Biochemist: A phenylalanine juts from a helix of our target, the DnaK suppressor protein from Planctomycetota, and a minibinder lies against it.

The target: MKNESLKKEELEQFRKELLALRERLSGNVRYLTQAALNQNEEGLAGRAGSSIHPAELGSDNYEQEFTLSLVENEKEVLERVDAALKAIEEGTYGKCEMCGQRIPKIRLKAIPYATTCVKCAEESERQASRSE

The starting binder: QVPPLRHPPPRVLRRKYRATRRYLERRARRAGGGAARDAVLRVARVVLGIMERVMFAQAVARAQ

Modelled complex:
């Protein structure tokens, strides 16, 4: 056993960080979803409607799609945050789901919702890079 | 079952980060000022902060 188990105090700190992150992500999802809906409803009739020319109308559709892509990204992280909080309750937080090795604390401090160790994360990301 | 997050290679993630920052800065300028702009900036801090955390983790992994 090369890595120590997370201390109770460390686990509580990560739990607090995950809860705070969950709040921020939930707020972002709500805000960005509403912003995308407002773009659709307020297009040509917006506050600066007289300054919108045709190219910017196409740009508004692009921006709605970009906003929605951000919503999806934030939802994916939110799902991981929820999964990490469940792992804390179950006593499995900090173990790599691919190999079972302990996830280093420096990695958890950067990405509290990480589910893989560095080695497995690199392998997974390398495979995704080849598929591109 | 929630599939593992897979992050793009560091070069691709840096490009996406810059594009996202430019997009959010543009939205903040279009909002004009006051509360509307501040709301965009609060969202941007979280969105870009998440990407910065991933880039940091990728840099640490490569150094090891």
């Amino acid at each position: 056993m090369k890595n120590e188990s997370l201390k109770k105090e460390e686990l509580e700190q990560f739990r607090k960080e995950l809860l705070a992150l969950r709040e921020r992500l939930s707020g972002n999802v709500r805000y960005l979803t509403q912003a995308a809906l407002n773009q659709n409803e307020e297009g040509l009739a917006g506050r600066a409607g007289s300054s919108i020319h045709p190219a910017e109308l196409g740009s508004d559709n692009y921006e709605q799609e970009f906003t929605l892509s951000l919503v999806e990204n934030e939802k994916e992280v939110l799902e991981r945050v929820d999964a990490a909080l469940k792992a804390i309750e179950e006593g499995t937080y900090g173990k790599c789901e691919m190999c079972g090795q302990r996830i280093p604390k420096i990695r958890l401090k950067a990405i509290p919702y990480a589910t893989t160790c560095v080695k497995c994360a690199e392998e997974s990301e390398r495979q995704a890079s080849r598929s591109e | 079952q929630v599939p593992p997050l897979r992050h793009p290679p560091p070069r691709v993630l840096r490009r996406k980060y810059r594009a996202t920052r430019r997009y959010l800065e543009r939205r903040a300028r279009r909002a004009g000022g006051g509360a509307a702009r501040d709301a965009v900036l609060r969202v941007a801090r979280v969105v870009l902060g998440i990407m910065e955390r991933v880039m940091f983790a990728q840099a640490v992994a490569r150094a090891q």

How do they meet?

Structural biologist: The binder's first helix covers that residue, target Phe66. Its second helix runs from target Tyr31 to Ile106, and its N-terminal loop lies along target Arg80. All structures and outcomes here come from computed predictions, not from measurements of binding.

Biochemist: What does V43D do, in the binder's second helix?

Structural biologist: Val43 rests against target Asn28, Tyr31 and Leu32. The mutant is far less likely to bind, by the model. No reliable pose emerges, probably because burying a carboxylate there is costly.

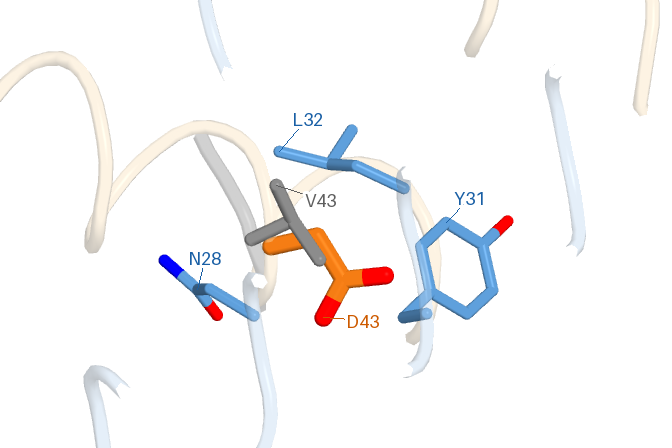
V43D overlaid on the earlier pose near target Asn28, Tyr31 and Leu32, with the old side chain gray, the new orange and target residues blue. Dashes in these pictures mark polar contacts in a single prediction; the discussion ignores those that don't recur across predictions.

Biochemist: And Y23F, in the first helix?

Structural biologist: Tyr23 contacts target Phe66 and Leu70 and hydrogen-bonds to Thr67. The change is predicted to stabilize the complex, and this becomes the running best. Phe23 gives up the hydrogen bond, keeps the packing and adds target Glu63, so the ring may sit better in this background.

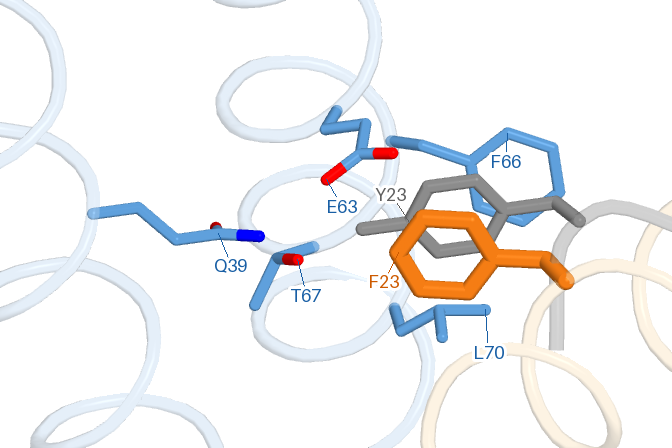
Y23F beside target Glu63, Phe66, Thr67 and Leu70.

Biochemist: What about R6H with V47R?

Structural biologist: Loop residue Arg6 grazes target Ser124, Glu125 and Ala128; Val47, in the second helix, meets target Glu74. Predicted stability is about the same, so neither is kept. His6 contacts target Ser124, and Arg47 reaches target Leu70 and forms a salt bridge with Glu74, which may only repay the cost of shedding water.

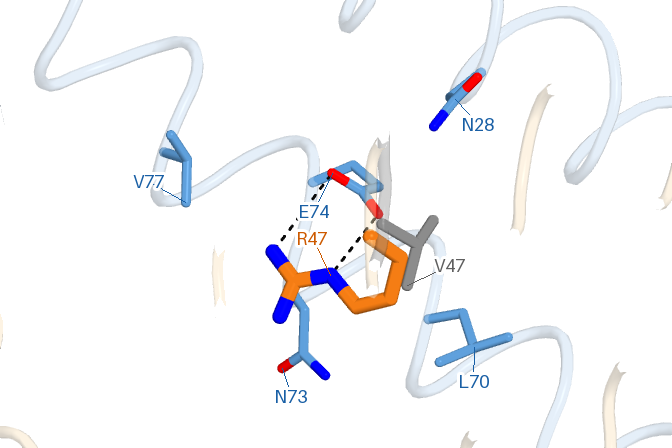
V47R beside target Leu70, Asn73 and Glu74.

Biochemist: P4Y, in the loop?

Structural biologist: Pro4 only brushes target Arg80 and Ser124. The change is predicted to destabilize the complex greatly, leaving no dependable pose. Those faint contacts don't explain it; perhaps proline's rigidity shapes the loop.

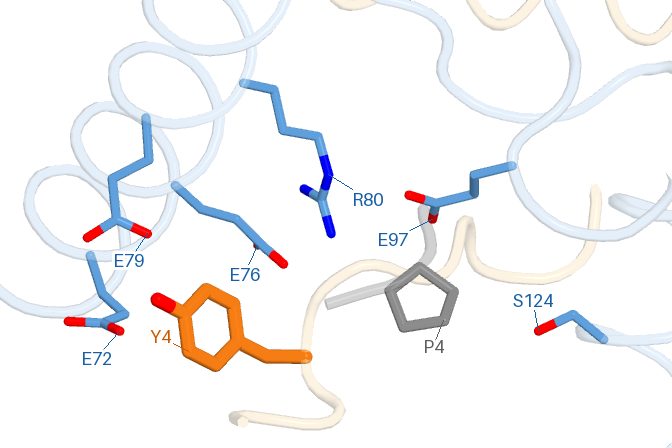
P4Y overlaid on the earlier pose near target Arg80 and Ser124.

Biochemist: How does L5N with V47L fare?

Structural biologist: Leu5 nestles against target Arg80 and Tyr113, and Val47 against target Glu74. By the model, binding is far less likely. Leu47 adds target Leu70, but Asn5 makes only glancing contacts. Losing the loop's hydrophobic anchor is a plausible cause, though the changes aren't separated.

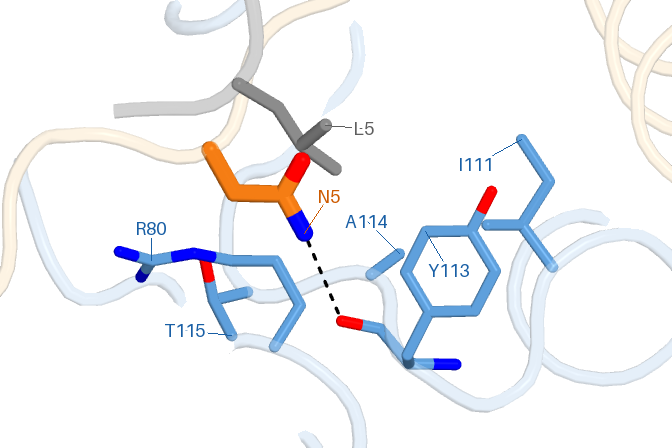
L5N beside target Arg80 and Tyr113.

Biochemist: And L24F, A36P and V40I together?

Structural biologist: Leu24, in the first helix, skims target Leu70. In the second, Ala36 has no steady partner and Val40 skims target Tyr31. The trio is predicted to stabilize the complex and joins the running best. Phe24 now packs against Leu70, Pro36 and Ile40 add no contact, and the loop gains hydrogen bonds to target Arg80 and Ser124. The ring may fill a gap, but no change can be credited alone.

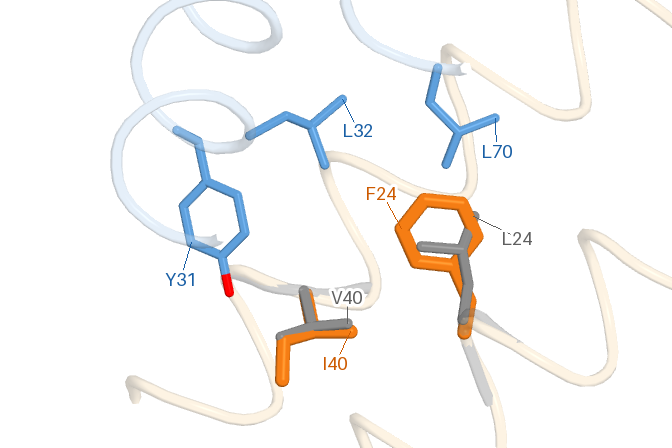
L24F and V40I with target Tyr31, Leu32 and Leu70.

Biochemist: What follows from F24W?

Structural biologist: Phe24 leans on target Leu70. This mutant is much less likely to bind, by the model. The binder adopts a different pose, with Trp24 just grazing target Thr67, suggesting the indole is too bulky for the original fit.

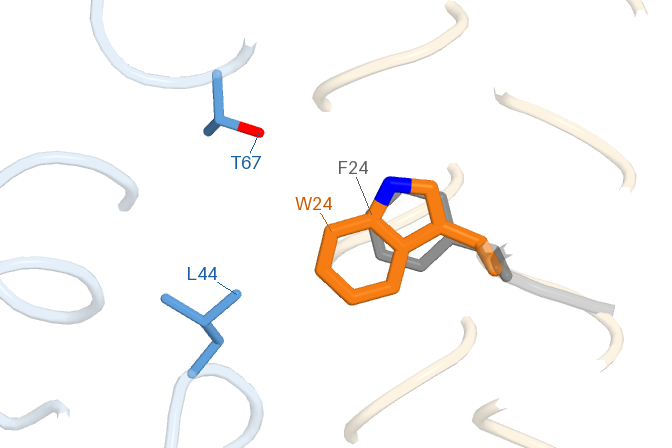
F24W near target Leu44 and Thr67, with the old binder overlaid on the new pose.

Biochemist: V2E, L5D and V47Y?

Structural biologist: Val2 contacts target Glu79 and Arg80, with a backbone hydrogen bond to the latter. Leu5 meets target Arg80 and Tyr113, and Val47 target Glu74. The set is predicted to destabilize the complex severely. The pose shifts and both new acids lose steady contact, although Tyr47 hydrogen-bonds to target Asn73. Charge apparently cannot replace packing around Arg80, but the tyrosine may share the blame.

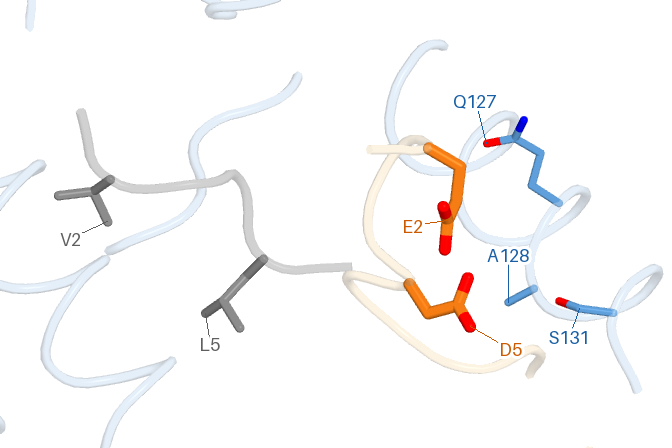
L5D and V2E near target Gln127, Ala128 and Ser131, with the old binder overlaid on the new pose.

Biochemist: What of H7Y, F23Y and V46N?

Structural biologist: His7 makes a backbone hydrogen bond to target Glu125. Phe23 covers target Glu63, Phe66, Thr67 and Leu70, and Val46 meets target Arg24 and Asn28. The model makes this mutant less likely to bind. Tyr23 hydrogen-bonds to Thr67, but Tyr7 makes only light contact and Asn46 loses Asn28. Either loss could matter.

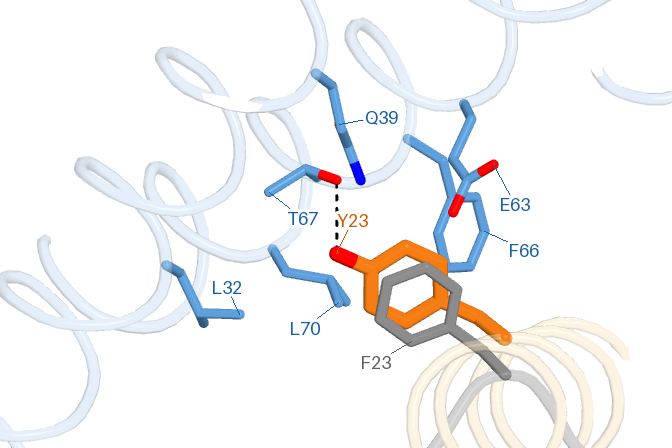
F23Y among target Gln39, Glu63, Phe66, Thr67 and Leu70.

Biochemist: And F23Y alone?

Structural biologist: Phe23 starts on that same patch. Binding is about equally likely, by the model, so phenylalanine stays. Tyr23 keeps the packing and bonds to target Thr67. The hydroxyl seems neutral in this background, which implicates H7Y, V46N or both in the previous result.

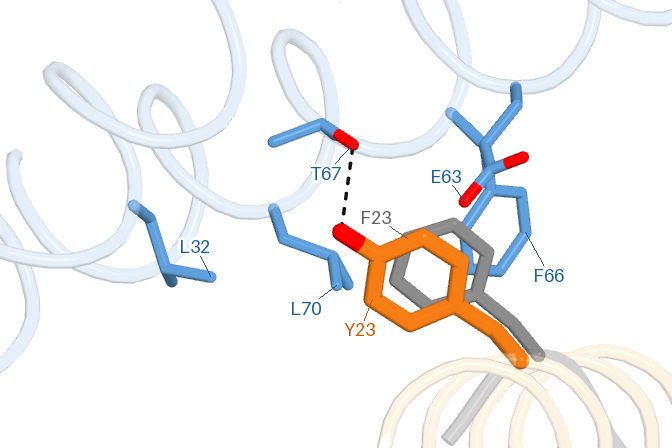
F23Y beside target Phe66, Thr67 and Leu70.

Biochemist: R53L with Q64I?

Structural biologist: Arg53, in the second helix, forms a salt bridge with target Glu17 and lies against target Ala110, hydrogen-bonding to its backbone. Terminal Gln64 has no steady contact. The pair is predicted to destabilize the complex sharply. Leu53 scarcely reaches Ala110 and Ile64 stays free, so losing arginine's polar bonds is the likelier cause.

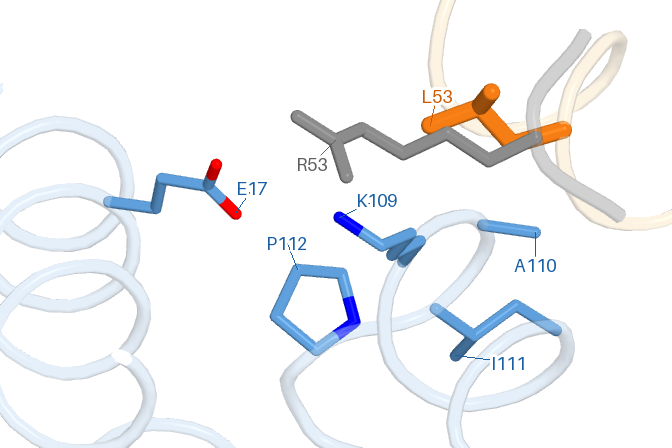
R53L near target Glu17 and Ala110.

Biochemist: How about R6E with F23A?

Structural biologist: Arg6 now hydrogen-bonds to target Ser124 and touches Ala128, while Phe23 covers the target's Phe66 patch. Binding is far less likely, by the model, with no trustworthy pose. Glu6 might repel target Glu125, and Ala23 might leave a hollow.

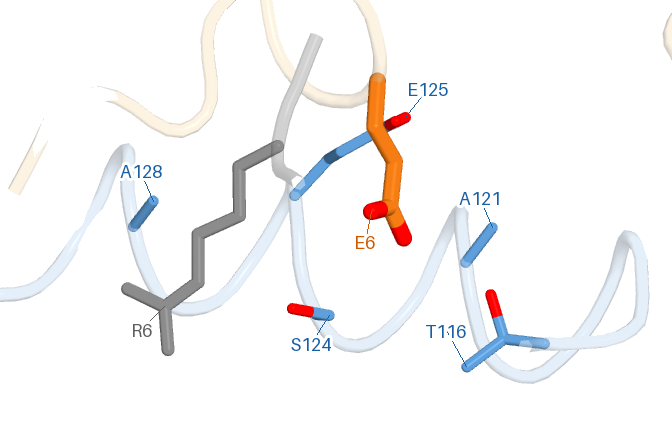
R6E overlaid on the earlier pose near target Ser124, Glu125 and Ala128.

Biochemist: And F23V with R26T?

Structural biologist: Phe23 covers that patch, and nearby Arg26 forms a salt bridge with target Glu63. Predicted stability hardly moves, and the running best stands. Val23 holds only target Phe66, Thr26 has no steady partner, and binder Arg27 gains a hydrogen bond to target Thr67, perhaps compensating. Neither the ring nor that bridge appears essential.

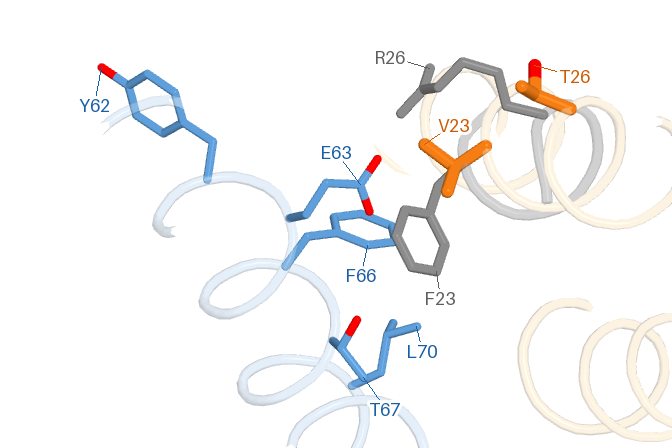
F23V and R26T with target Glu63, Phe66 and Thr67.

Biochemist: What does F23Y with V60W do?

Structural biologist: Phe23 sits as before, and Val60, late in the second helix, touches target Ile106. The pair is predicted to stabilize the complex, and both enter the running best. Tyr23 bonds to target Thr67, while Trp60 spans target Pro104, Ile106 and Val118. Since F23Y alone is neutral, the gain probably comes from tryptophan covering more nonpolar surface.

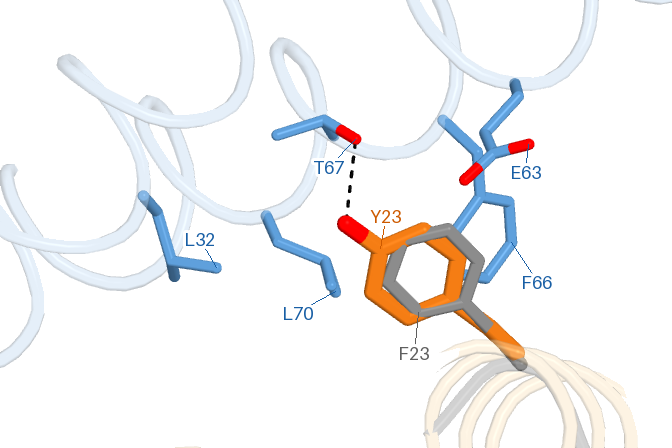
F23Y with target Leu32, Glu63, Phe66, Thr67 and Leu70.

Biochemist: V54I, in the second helix?

Structural biologist: Val54 lightly touches target Ile111 and Tyr113. The mutant is about as likely to bind, by the model, and isn't kept. Ile54 merely brushes Ile111, so the position seems peripheral.

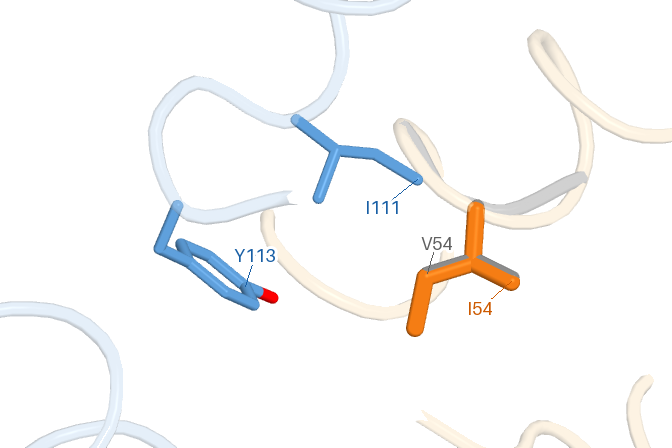
V54I near target Ile111 and Tyr113.

Biochemist: A39I, V43I and V46L?

Structural biologist: Ala39 grazes target Tyr31, Val43 fits against target Asn28, Tyr31 and Leu32, and Val46 against target Arg24 and Asn28. Together the changes are predicted to destabilize the complex greatly. No convincing pose remains. Each adds bulk, which may wedge the helices apart.

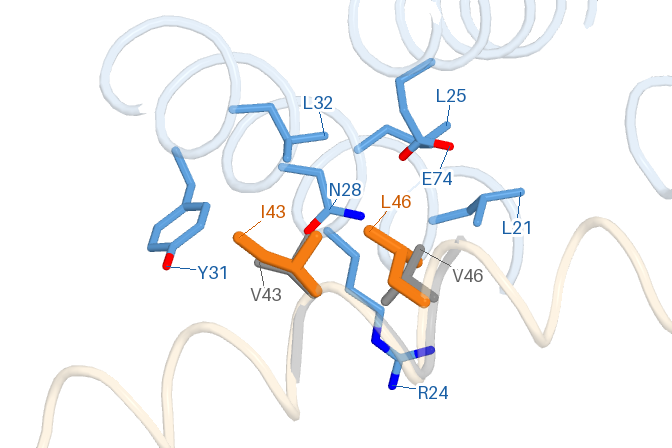
V46L and V43I overlaid on the earlier pose near target Arg24, Asn28, Tyr31 and Leu32.

Biochemist: What about Q1P?

Structural biologist: Gln1 has no lasting contact with the target. The mutant is far less likely to bind, by the model. It cannot be placed with confidence, and the contacts offer no explanation.

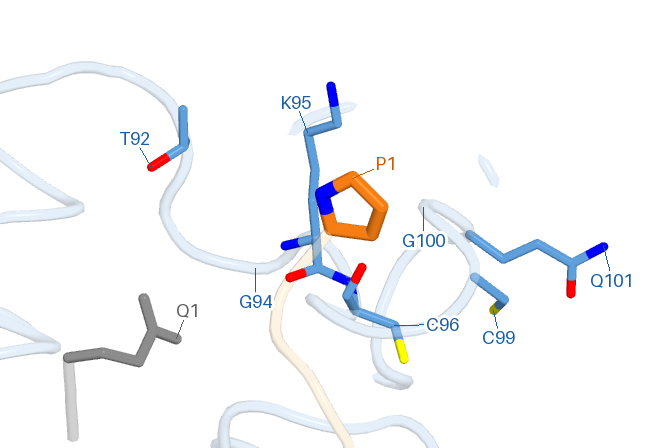
Q1P overlaid on the earlier pose near target Lys95, Cys96 and Cys99.

Biochemist: H7Y with W60V?

Structural biologist: His7 has its backbone bond to target Glu125, and Trp60 covers target Pro104, Ile106 and Val118. The pair is predicted to destabilize the complex. Tyr7 keeps that bond and adds another to target Tyr113, but Val60 reaches only Ile106. That fits the inferred value of tryptophan, though Tyr7 may contribute.

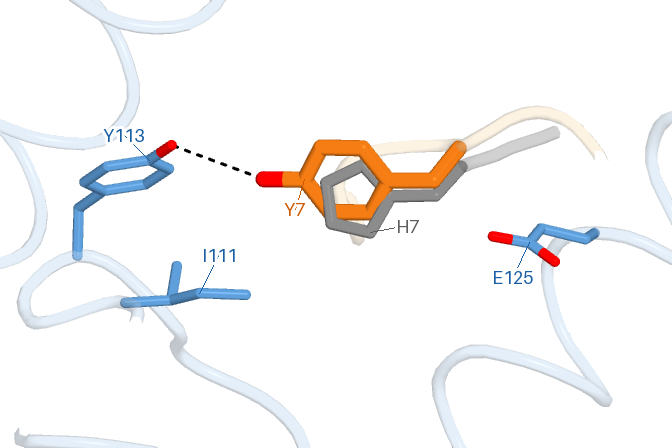
H7Y beside target Ile111, Tyr113 and Glu125.

Biochemist: And L5G, R30V and F56V?

Structural biologist: Leu5 rests on target Arg80 and Tyr113, Arg30 pairs with target Glu63, and Phe56 lies on target Ile106 and Ala110. By the model, binding is much less likely, and no pose is reliable. Trimming contacts from the loop and both helices at once probably removes too much.

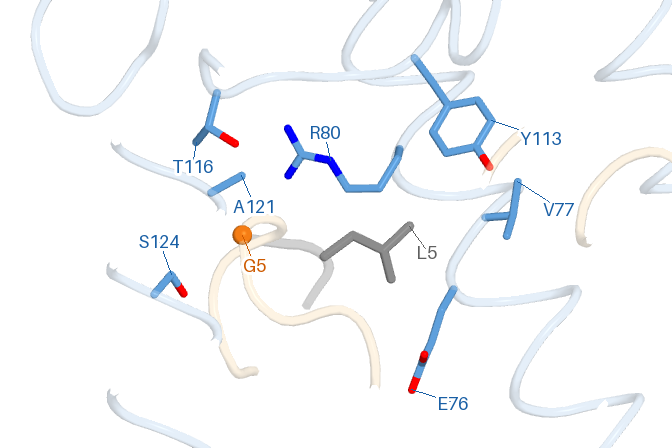
L5G overlaid on the earlier pose near target Arg80 and Tyr113.

Biochemist: Which design comes out best overall?

Structural biologist: The one carrying L24F, A36P, V40I and V60W, with its original Tyr23 restored. By the model, it is far more likely to bind than the start, and its interface is confidently predicted.

Its sequence: QVPPLRHPPPRVLRRKYRATRRYFERRARRAGGGAPRDAILRVARVVLGIMERVMFAQAWARAQ

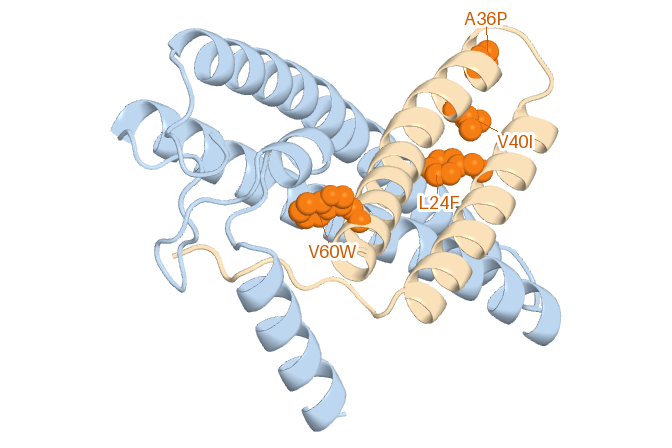
The final complex, with the target pale blue, the binder pale orange and side chains differing from the start as orange spheres.

Biochemist: So what does this target want from a binder?

Structural biologist: The predictions favor nonpolar side chains sized to each patch: tryptophan at binder position 60 over target Pro104, Ile106 and Val118, phenylalanine at 24 against target Leu70, and compact valines at 43 and 46 beside target Asn28. Position 23, on target Phe66, accepts phenylalanine or tyrosine, and even valine alongside R26T.

They also favor keeping Leu5 against target Arg80 and Tyr113, and Arg53 between target Glu17 and Ala110, though that evidence comes from combined changes. They argue against aspartate at 43, tryptophan at 24, enlarging 39, 43 and 46 together, and probably acids in the N-terminal loop. Tyrosine at 4 and proline at 1 are disfavored too, so sparse contact does not make a position safe to change.